# Editing a nanobody against a Bacteroidota antibiotic biosynthesis monooxygenase

Target, antibiotic biosynthesis monooxygenase from Bacteroidota: MMVRISEIDILPEFLNEYNAILKEEAAASVQKEPGVIAIFPMSMKEQPNQIRIVEIYADSAAYRSHLKTPHFRHYKTSTQKMVRSLKLVDMNALDREAMLHIFRKLK

Starting nanobody, numbered sequentially along the chain: QLQLVESGGGLVQAGGSLRLSCTASGSFSSGGWFRQGPGKEREFVAVIDDDGSEIYYVDSVKGRFTISRDNAKNTLYLQMNSLKSEDTAVYYCAADAVDSERWQEYWGKGTRVTVSS

The predicted pose of the binder on its target:
């Protein structure tokens, strides 16, 4: 299991357009790719242009396959003008069992 | 680690043309051009995806600048026509590639373009 947090600073004038494109990409990824367990975008309450995305992939092969999809490549290319900075933070899952229970609570 | 080297900058009169090149040390996914004018923040200029099917420009250069790529040579181009004084900047090549299971953005050192009246 591969866990990552993306930290993204979006130029304010593009925030609405960026959020729409990200929603489309996240939905396509989760629906079309069995190896994409989660793409969960969030923003800071006080700074909505500060985006945080929790990314969970089944393994590294699933992540590499994700990078080749048309929906991911469209997202990267179309949002290039909107992103001021991007930081990818690799994470360890400290409690996999809790993660399974948490996701099951969503209806 | 992907290396990017820009070339083609210089001094040109307003209304003139320049062609910038960026040669990469290997293949890359998206490629783009950014610029930083005197006293300004770096701004987006153009981007092209890996097969050239998606291209985007900043509004101020549409119709004047054309981004293209030659994947056999790992090279990105920017054809700049009808140049204006406000186009004066250091132009940076940027490219995305996968390195050790990470989508990484790489940058060149820049090439200076000066447009004189």
């Amino acid at each position: 299991m591969m866990v990552r947090i993306s930290e993204i600073d979006i130029l304010p004038e593009f925030l609405n357009e960026y959020n729409a494109i990200l929603k489309e990409e996240a939905a396509a990824s989760v629906q079309k790719e069995p190896g994409v367990i989660a793409i969960f975008p969030m923003s800071m309450k006080e700074q909505p242009n500060q985006i945080r995305i929790v990314e969970i992939y089944a393994d590294s092969a699933a992540y590499r396959s994700h990078l080749k999809t048309p929906h991911f490549r469209h997202y990267k290319t179309s949002t290039q003008k909107m992103v001021r900075s991007l930081k990818l933070v690799d994470m360890n899952a400290l409690d996999r069992e809790a993660m399974l229970h948490i996701f099951r609570k969503l209806k | 680690q992907l290396q990017l080297v820009e070339s083609g900058g210089g001094l040109v009169q307003a209304g003139g043309s320049l062609r910038l090149s960026c040669t990469a040390s290997g293949s890359f996914s998206s490629g783009g051009w950014f610029r930083q004018g005197p006293g300004k923040e770096r701004e987006f200029v153009a981007v092209i995806d890996d097969d050239g099917s998606e291209i985007y420009y900043v509004d101020s250069v549409k119709g004047r600048f054309t981004i293209s790529r030659d994947n056999a040579k790992n090279t990105l181009y920017l054809q700049m026509n009808s140049l204006k004084s406000e186009d004066t900047a250091v132009y940076y090549c940027a490219a995305d590639a996968v390195d050790s299971e990470r989508w990484q953005e790489y940058w060149g050192k820049g090439t200076r373009v000066t447009v004189s009246s």

All structures and outcomes here were computed, and none was checked by experiment.

## R102→Y

In the binder's CDR3, R102 formed a salt bridge with target D90 and hydrogen-bonded to the L88 backbone, but sat near the target's positively charged R4. R102→Y was evaluated for binding, and the prediction was neutral, so the start remained the running best. The tyrosine rested against target M2 and D90. Less repulsion and new packing may have offset the lost polar contacts.

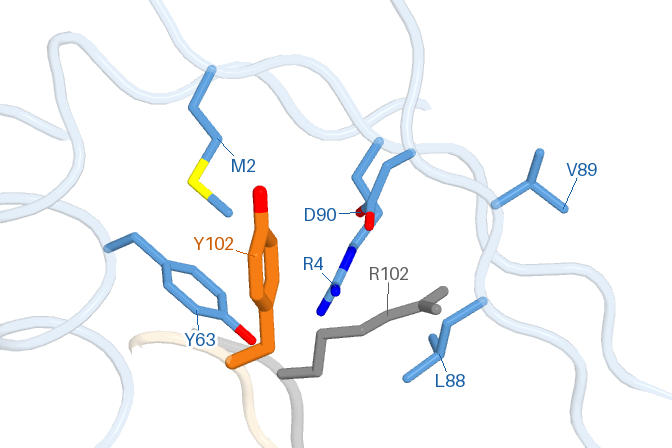
R102→Y, with the old side chain gray, the new one orange, and target M2, R4, Y63, L88, V89 and D90 blue. Only one of the repeated predictions is pictured each time, with dashes for its possible hydrogen bonds; the discussion ignores those that don't recur across predictions.

## E54→D

Binder E54, in the CDR2 region, lay against H74 on a target helix and hydrogen-bonded to it. Carrying E54→D, the binder was impaired in predicted binding relative to the running best. Aspartate kept the hydrogen bond but leaned on target T77 instead. The charge was unchanged, so its shorter reach was the likely problem.

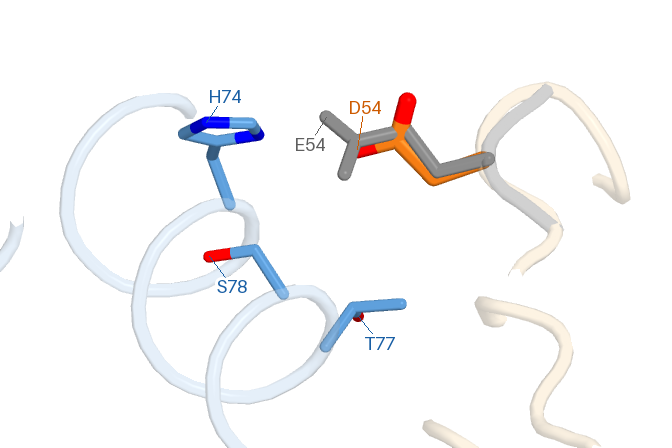
E54→D beside target H74, T77 and S78.

## E54→L

Leucine put a hydrophobic side chain where glutamate had bonded to target H74. The edit yielded a far looser binder in the prediction. No reliable pose emerged, so the contacts could not be read, although leucine can supply neither glutamate's charge nor its hydrogen bond.

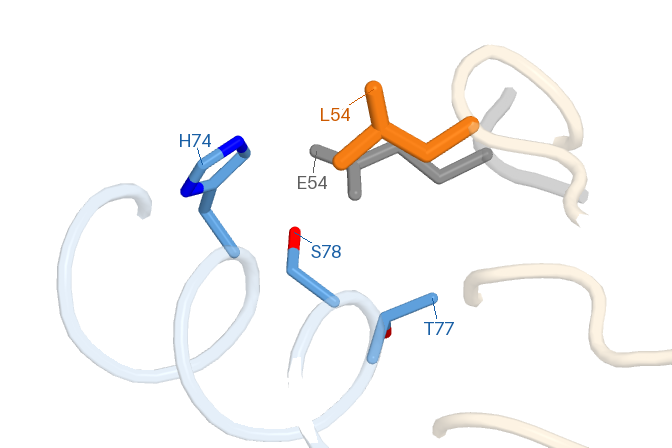
E54→L with target H74, T77 and S78.

## E54→S

Serine offered target H74 a small hydroxyl in place of the carboxylate. The computed verdict on binding was strongly unfavorable. The binder could not be placed with confidence, suggesting that a short, neutral polar group was not enough.

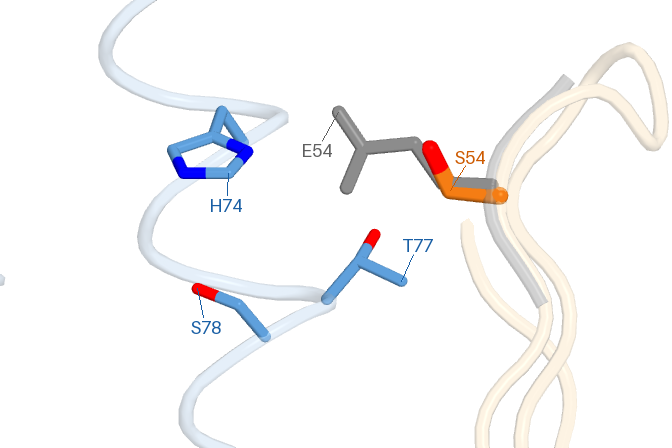
E54→S near target H74, T77 and S78.

## E54→N

This variant replaced the acid facing target H74 with an amide. With E54→N, predicted binding fell far below the running best, and the pose was uncertain. Asparagine is about the size of aspartate, which had cost less, so the negative charge probably mattered.

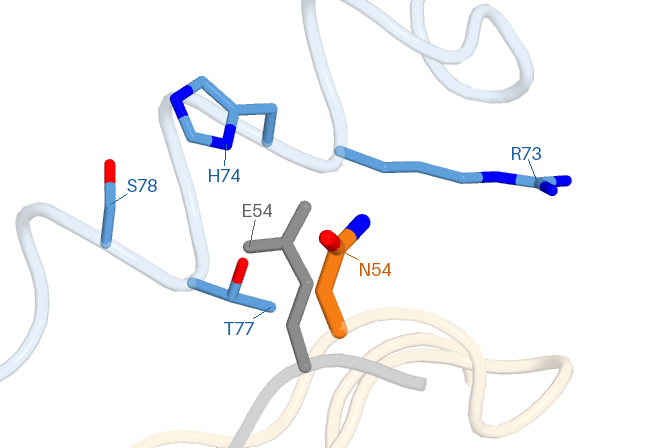
E54→N with target R73, H74, T77 and S78.

## D49→I

Binder D49, in CDR2, rested against target T77. Changing it to isoleucine yielded a much weaker modelled binder, with no dependable pose. A branched hydrophobic group may have fitted poorly in these polar surroundings, or disturbed the loop.

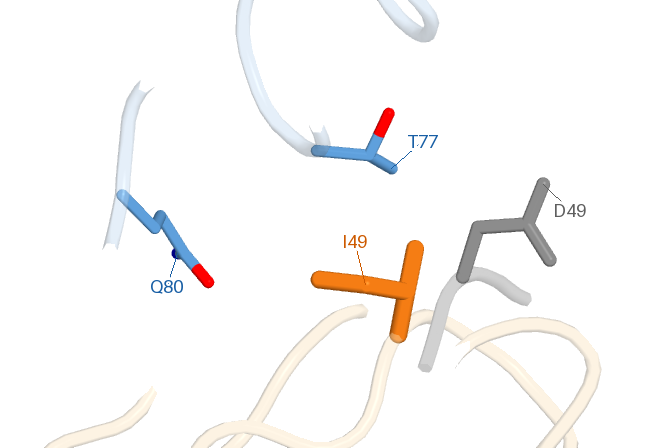
D49→I beside target T77 and Q80.

## E54→H

Histidine brought a ring capable of hydrogen bonding to the position where glutamate met target H74. Its predicted effect on binding was strongly unfavorable. The complex had no trustworthy arrangement, and a mostly neutral ring was presumably a poor substitute for an acid.

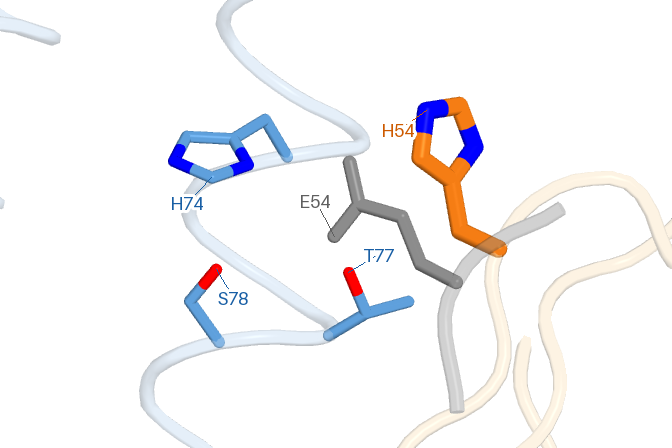
E54→H with target H74, T77 and S78.

## E54→Y

Here a large aromatic residue replaced the glutamate lying against target H74. Carrying E54→Y, the binder was severely impaired in computed binding. Its placement was again uncertain, and extra surface apparently could not make up for the carboxylate.

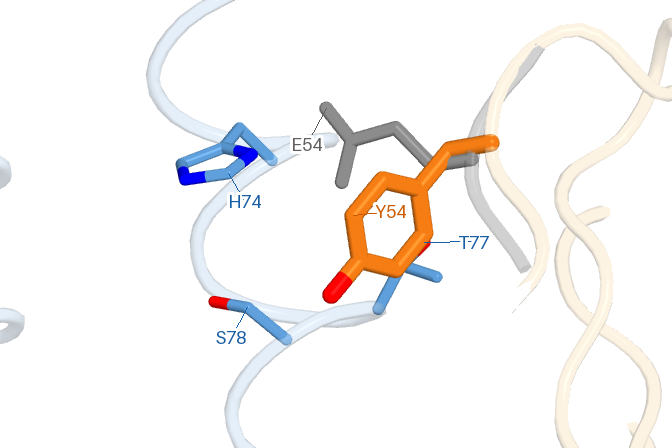
E54→Y near target H74, T77 and S78.

## E54→T

Threonine replaced the same partner of target H74 with a short, branched side chain bearing a hydroxyl. This yielded a far looser predicted binder, leaving the start as the running best. No convincing pose was found, which fitted a preference for both reach and negative charge.

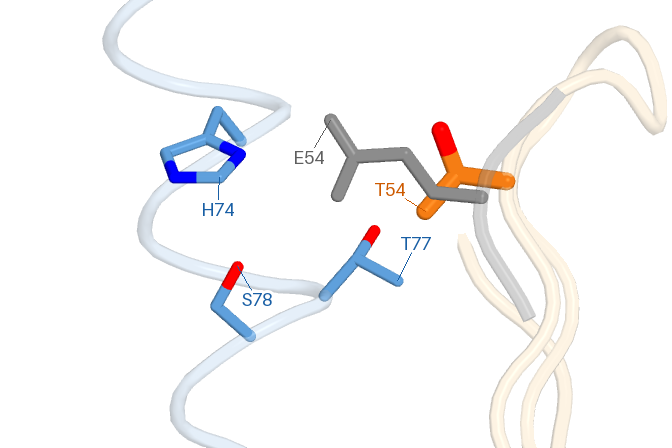
E54→T beside target H74, T77 and S78.

## A97→T

Binder A97, in CDR3, had no consistent contact with the target. A97→T was assessed as favorable for predicted binding and became the running best.

Threonine only grazed target K76, but the pose shifted. Binder D96 gained a salt bridge to target K76, and binder F34 settled against target Q80. Meanwhile, binder W103 left target L67 and F72, and binder K62 approached the like-charged target K81. The benefit was probably indirect, perhaps through a change in how the loop sat.

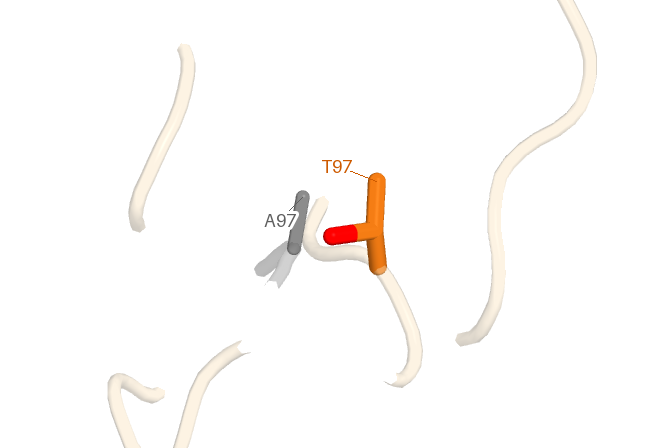
A97→T, with no target residue close enough to be drawn.

## E101→P

In the running best, binder E101 formed a salt bridge with target R4 and hydrogen bonds with S6 and Y63. It also touched target Y63, L67, F72 and L88, near the like-charged E55. With E101→P, predicted binding was essentially unchanged, and the edit was not kept.

Proline retained only the L88 contact, and binder D49 came off target T77. A stiffer loop and relief from E55 repulsion might have compensated, but the contacts alone did not explain the tolerance.

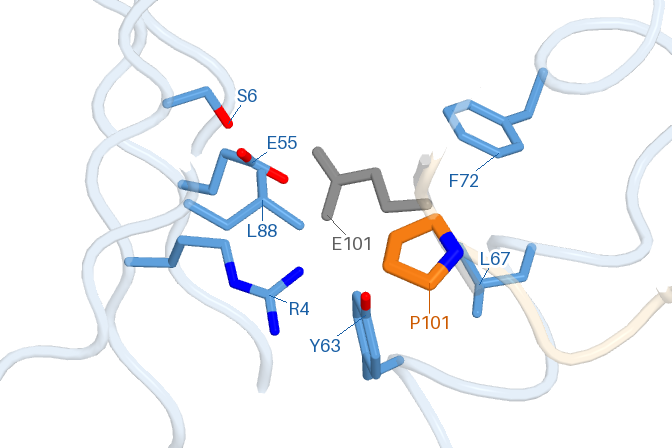
E101→P among target R4, S6, E55, Y63, L67, F72 and L88.

## V47→T

Binder V47, just ahead of CDR2, sat against target T77 and Q80. V47→T, which exchanges a methyl for a hydroxyl, yielded a looser predicted binder.

Threonine hydrogen-bonded to Q80 but lost valine's packing. Binder D50 gained packing against target R73, while binder E101 and W103 lost their respective hydrogen bonds to target S6 and T79. Nonpolar contact seemed more valuable here than the new bond.

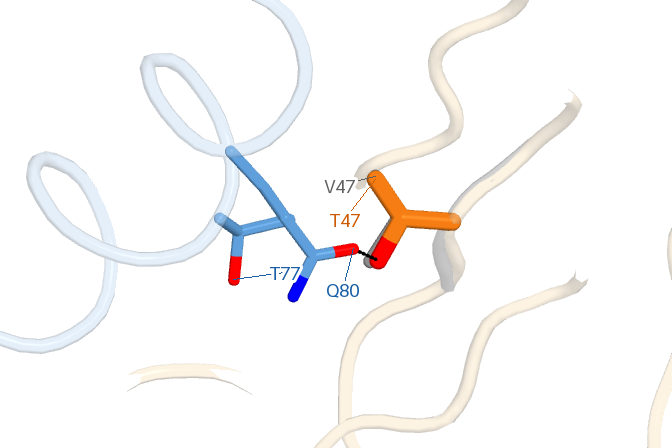
V47→T beside target T77 and Q80.

## S30→N

Binder S30, in CDR1, hydrogen-bonded to target T77. The computed effect of S30→N on binding was favorable, and it joined A97→T in the running best.

Asparagine preserved the bond and also packed against T77, plausibly because it reached farther. Binder K62 was no longer close to target K81, which may have eased repulsion, although binder Q104 lost its packing against target Q80.

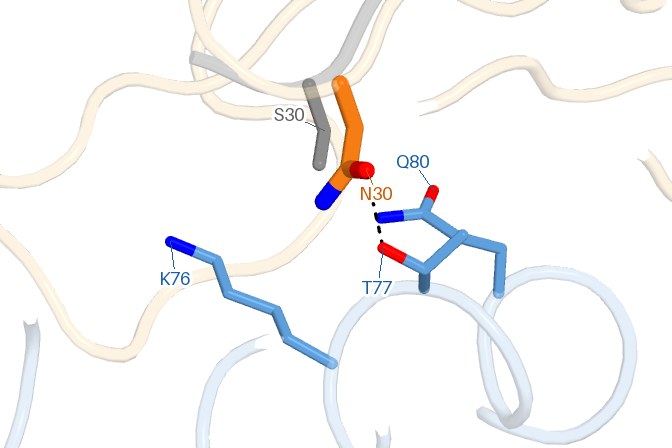
S30→N with target K76, T77 and Q80.

## D96→E

Binder D96 paired with target K76 through a salt bridge and hydrogen-bonded to Q80. Carrying D96→E, the binder was greatly impaired in predicted binding. The salt bridge survived and binder W103 regained contact with target L67, but the Q80 bond disappeared. The extra methylene likely kept the carboxylate from serving both partners.

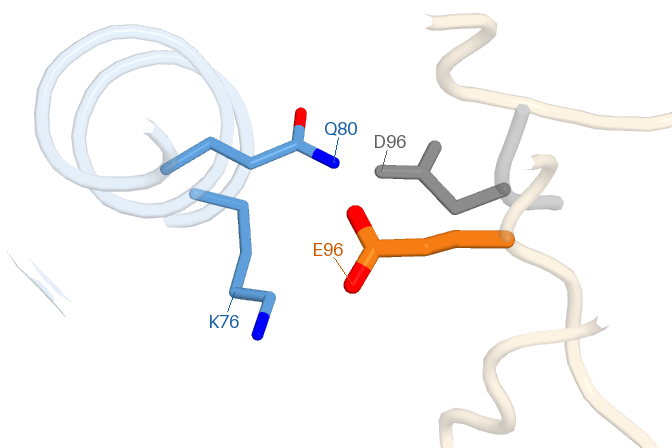
D96→E near target K76 and Q80.

## D99→Y

Binder D99, in CDR3, only brushed target L67. D99→Y yielded a tighter predicted binder and was carried forward. Tyrosine made just glancing contact with L67 and K68 in a helical part of the target, so the contacts did not explain the gain. Removing a charge beside leucine may have helped.

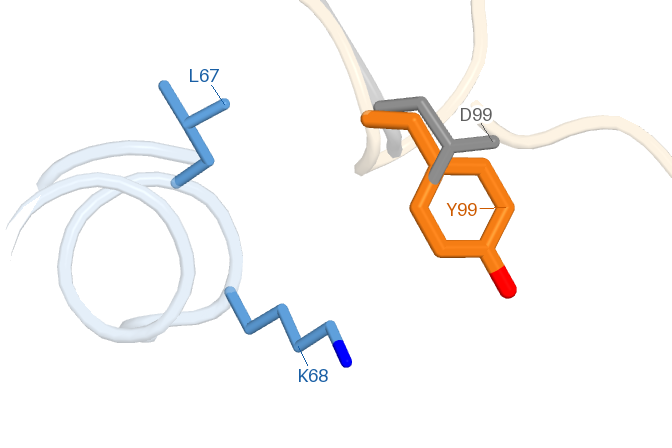
D99→Y beside target L67 and K68.

## W103→Y

Binder W103 nestled among target I8, Y75, K76, Q80, V83 and L86, hydrogen-bonding to T79 and the K76 backbone. The prediction for W103→Y was strongly unfavorable for binding.

The pose shifted, leaving tyrosine against target L67, K76 and L88, with a hydrogen bond to K76 and another from its backbone to Y63. Binder V47, V98 and R102 picked up target T77, L67 and D90, respectively. However, binder D96 lost its bonds to target K76 and Q80, and binder E101 lost its bridge to target R4. The larger indole probably anchored the pose that supported those interactions.

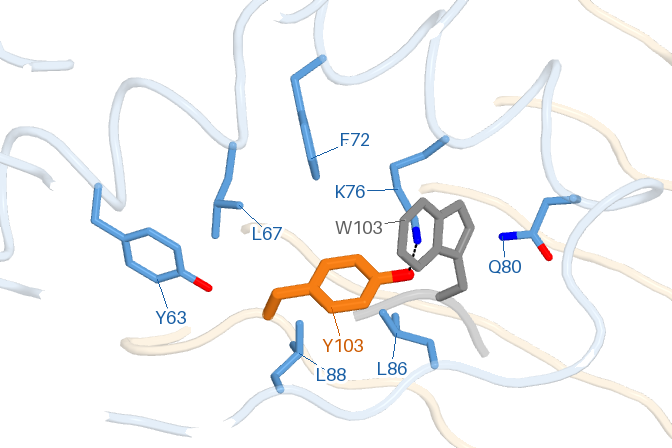
W103→Y, with the old binder laid onto the new pose, among target Y63, L67, F72, K76, Q80, L86 and L88.

## E101→L

Binder E101 still bonded to target R4, S6 and Y63 and lay against Y63, F72 and L88. E101→L yielded a far looser binder in the prediction.

Leucine kept only the Y63 and L88 packing. Target T77 gained packing from binder V47 but lost it from N30 and D49, and binder D96 lost its bond to target Q80. Since proline had been tolerated, albeit in an earlier running best, lost polar contacts were an incomplete explanation. Leucine's bulk may have unsettled neighboring interactions.

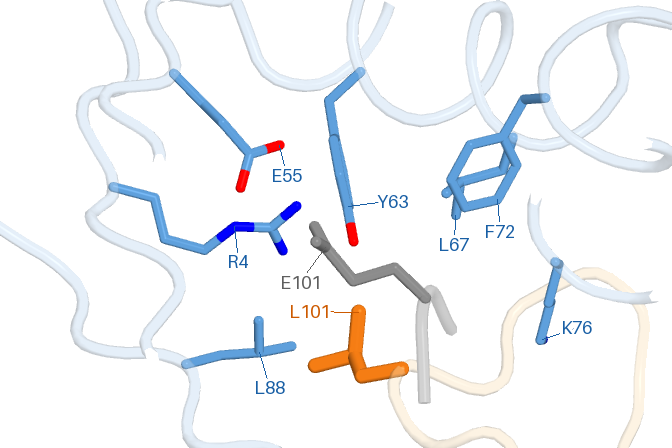
E101→L among target R4, E55, Y63, L67, F72, K76 and L88.

## The resulting design and what this target wants

The best design overall combined S30→N, A97→T and D99→Y. It ranked far above the start in predicted binding, with a confidently modelled interface.

Final sequence: QLQLVESGGGLVQAGGSLRLSCTASGSFSNGGWFRQGPGKEREFVAVIDDDGSEIYYVDSVKGRFTISRDNAKNTLYLQMNSLKSEDTAVYYCAADTVYSERWQEYWGKGTRVTVSS

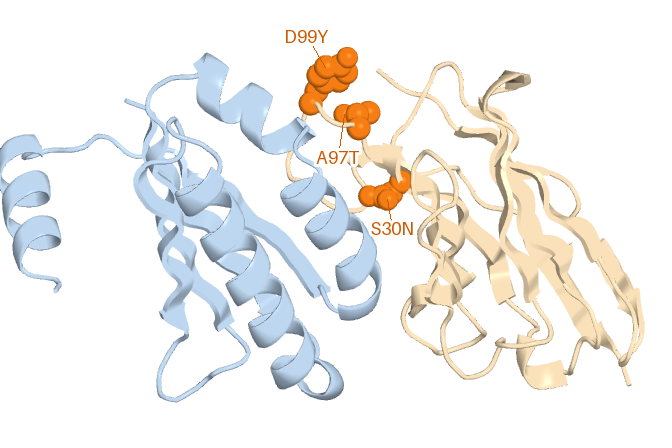
The final complex, with the target pale blue, the binder pale orange and the side chains that differ from the start as orange spheres.

The predictions favored a binder that gripped the target's helical stretch from R73 to K81. Tryptophan at binder position 103 fitted between that stretch and the target's strand residues I8 and L86. Acids of particular lengths were preferred: glutamate at 54 for target H74, and aspartate at 96 for target K76 and Q80. Binder D50, F44 and Y56 also contacted the stretch but were never varied.

Around target T77 and Q80, the predictions favored asparagine at binder position 30, nonpolar valine at 47 and aspartate at 49. Threonine at 97 and tyrosine at 99 helped despite little direct contact. Tyrosine at 102 and proline at 101 were tolerated where tried.

The edits to avoid, by these predictions, were shortening or neutralizing binder E54, lengthening D96, shrinking W103 to tyrosine, making V47 polar, and placing branched hydrophobic residues at 49 or 101.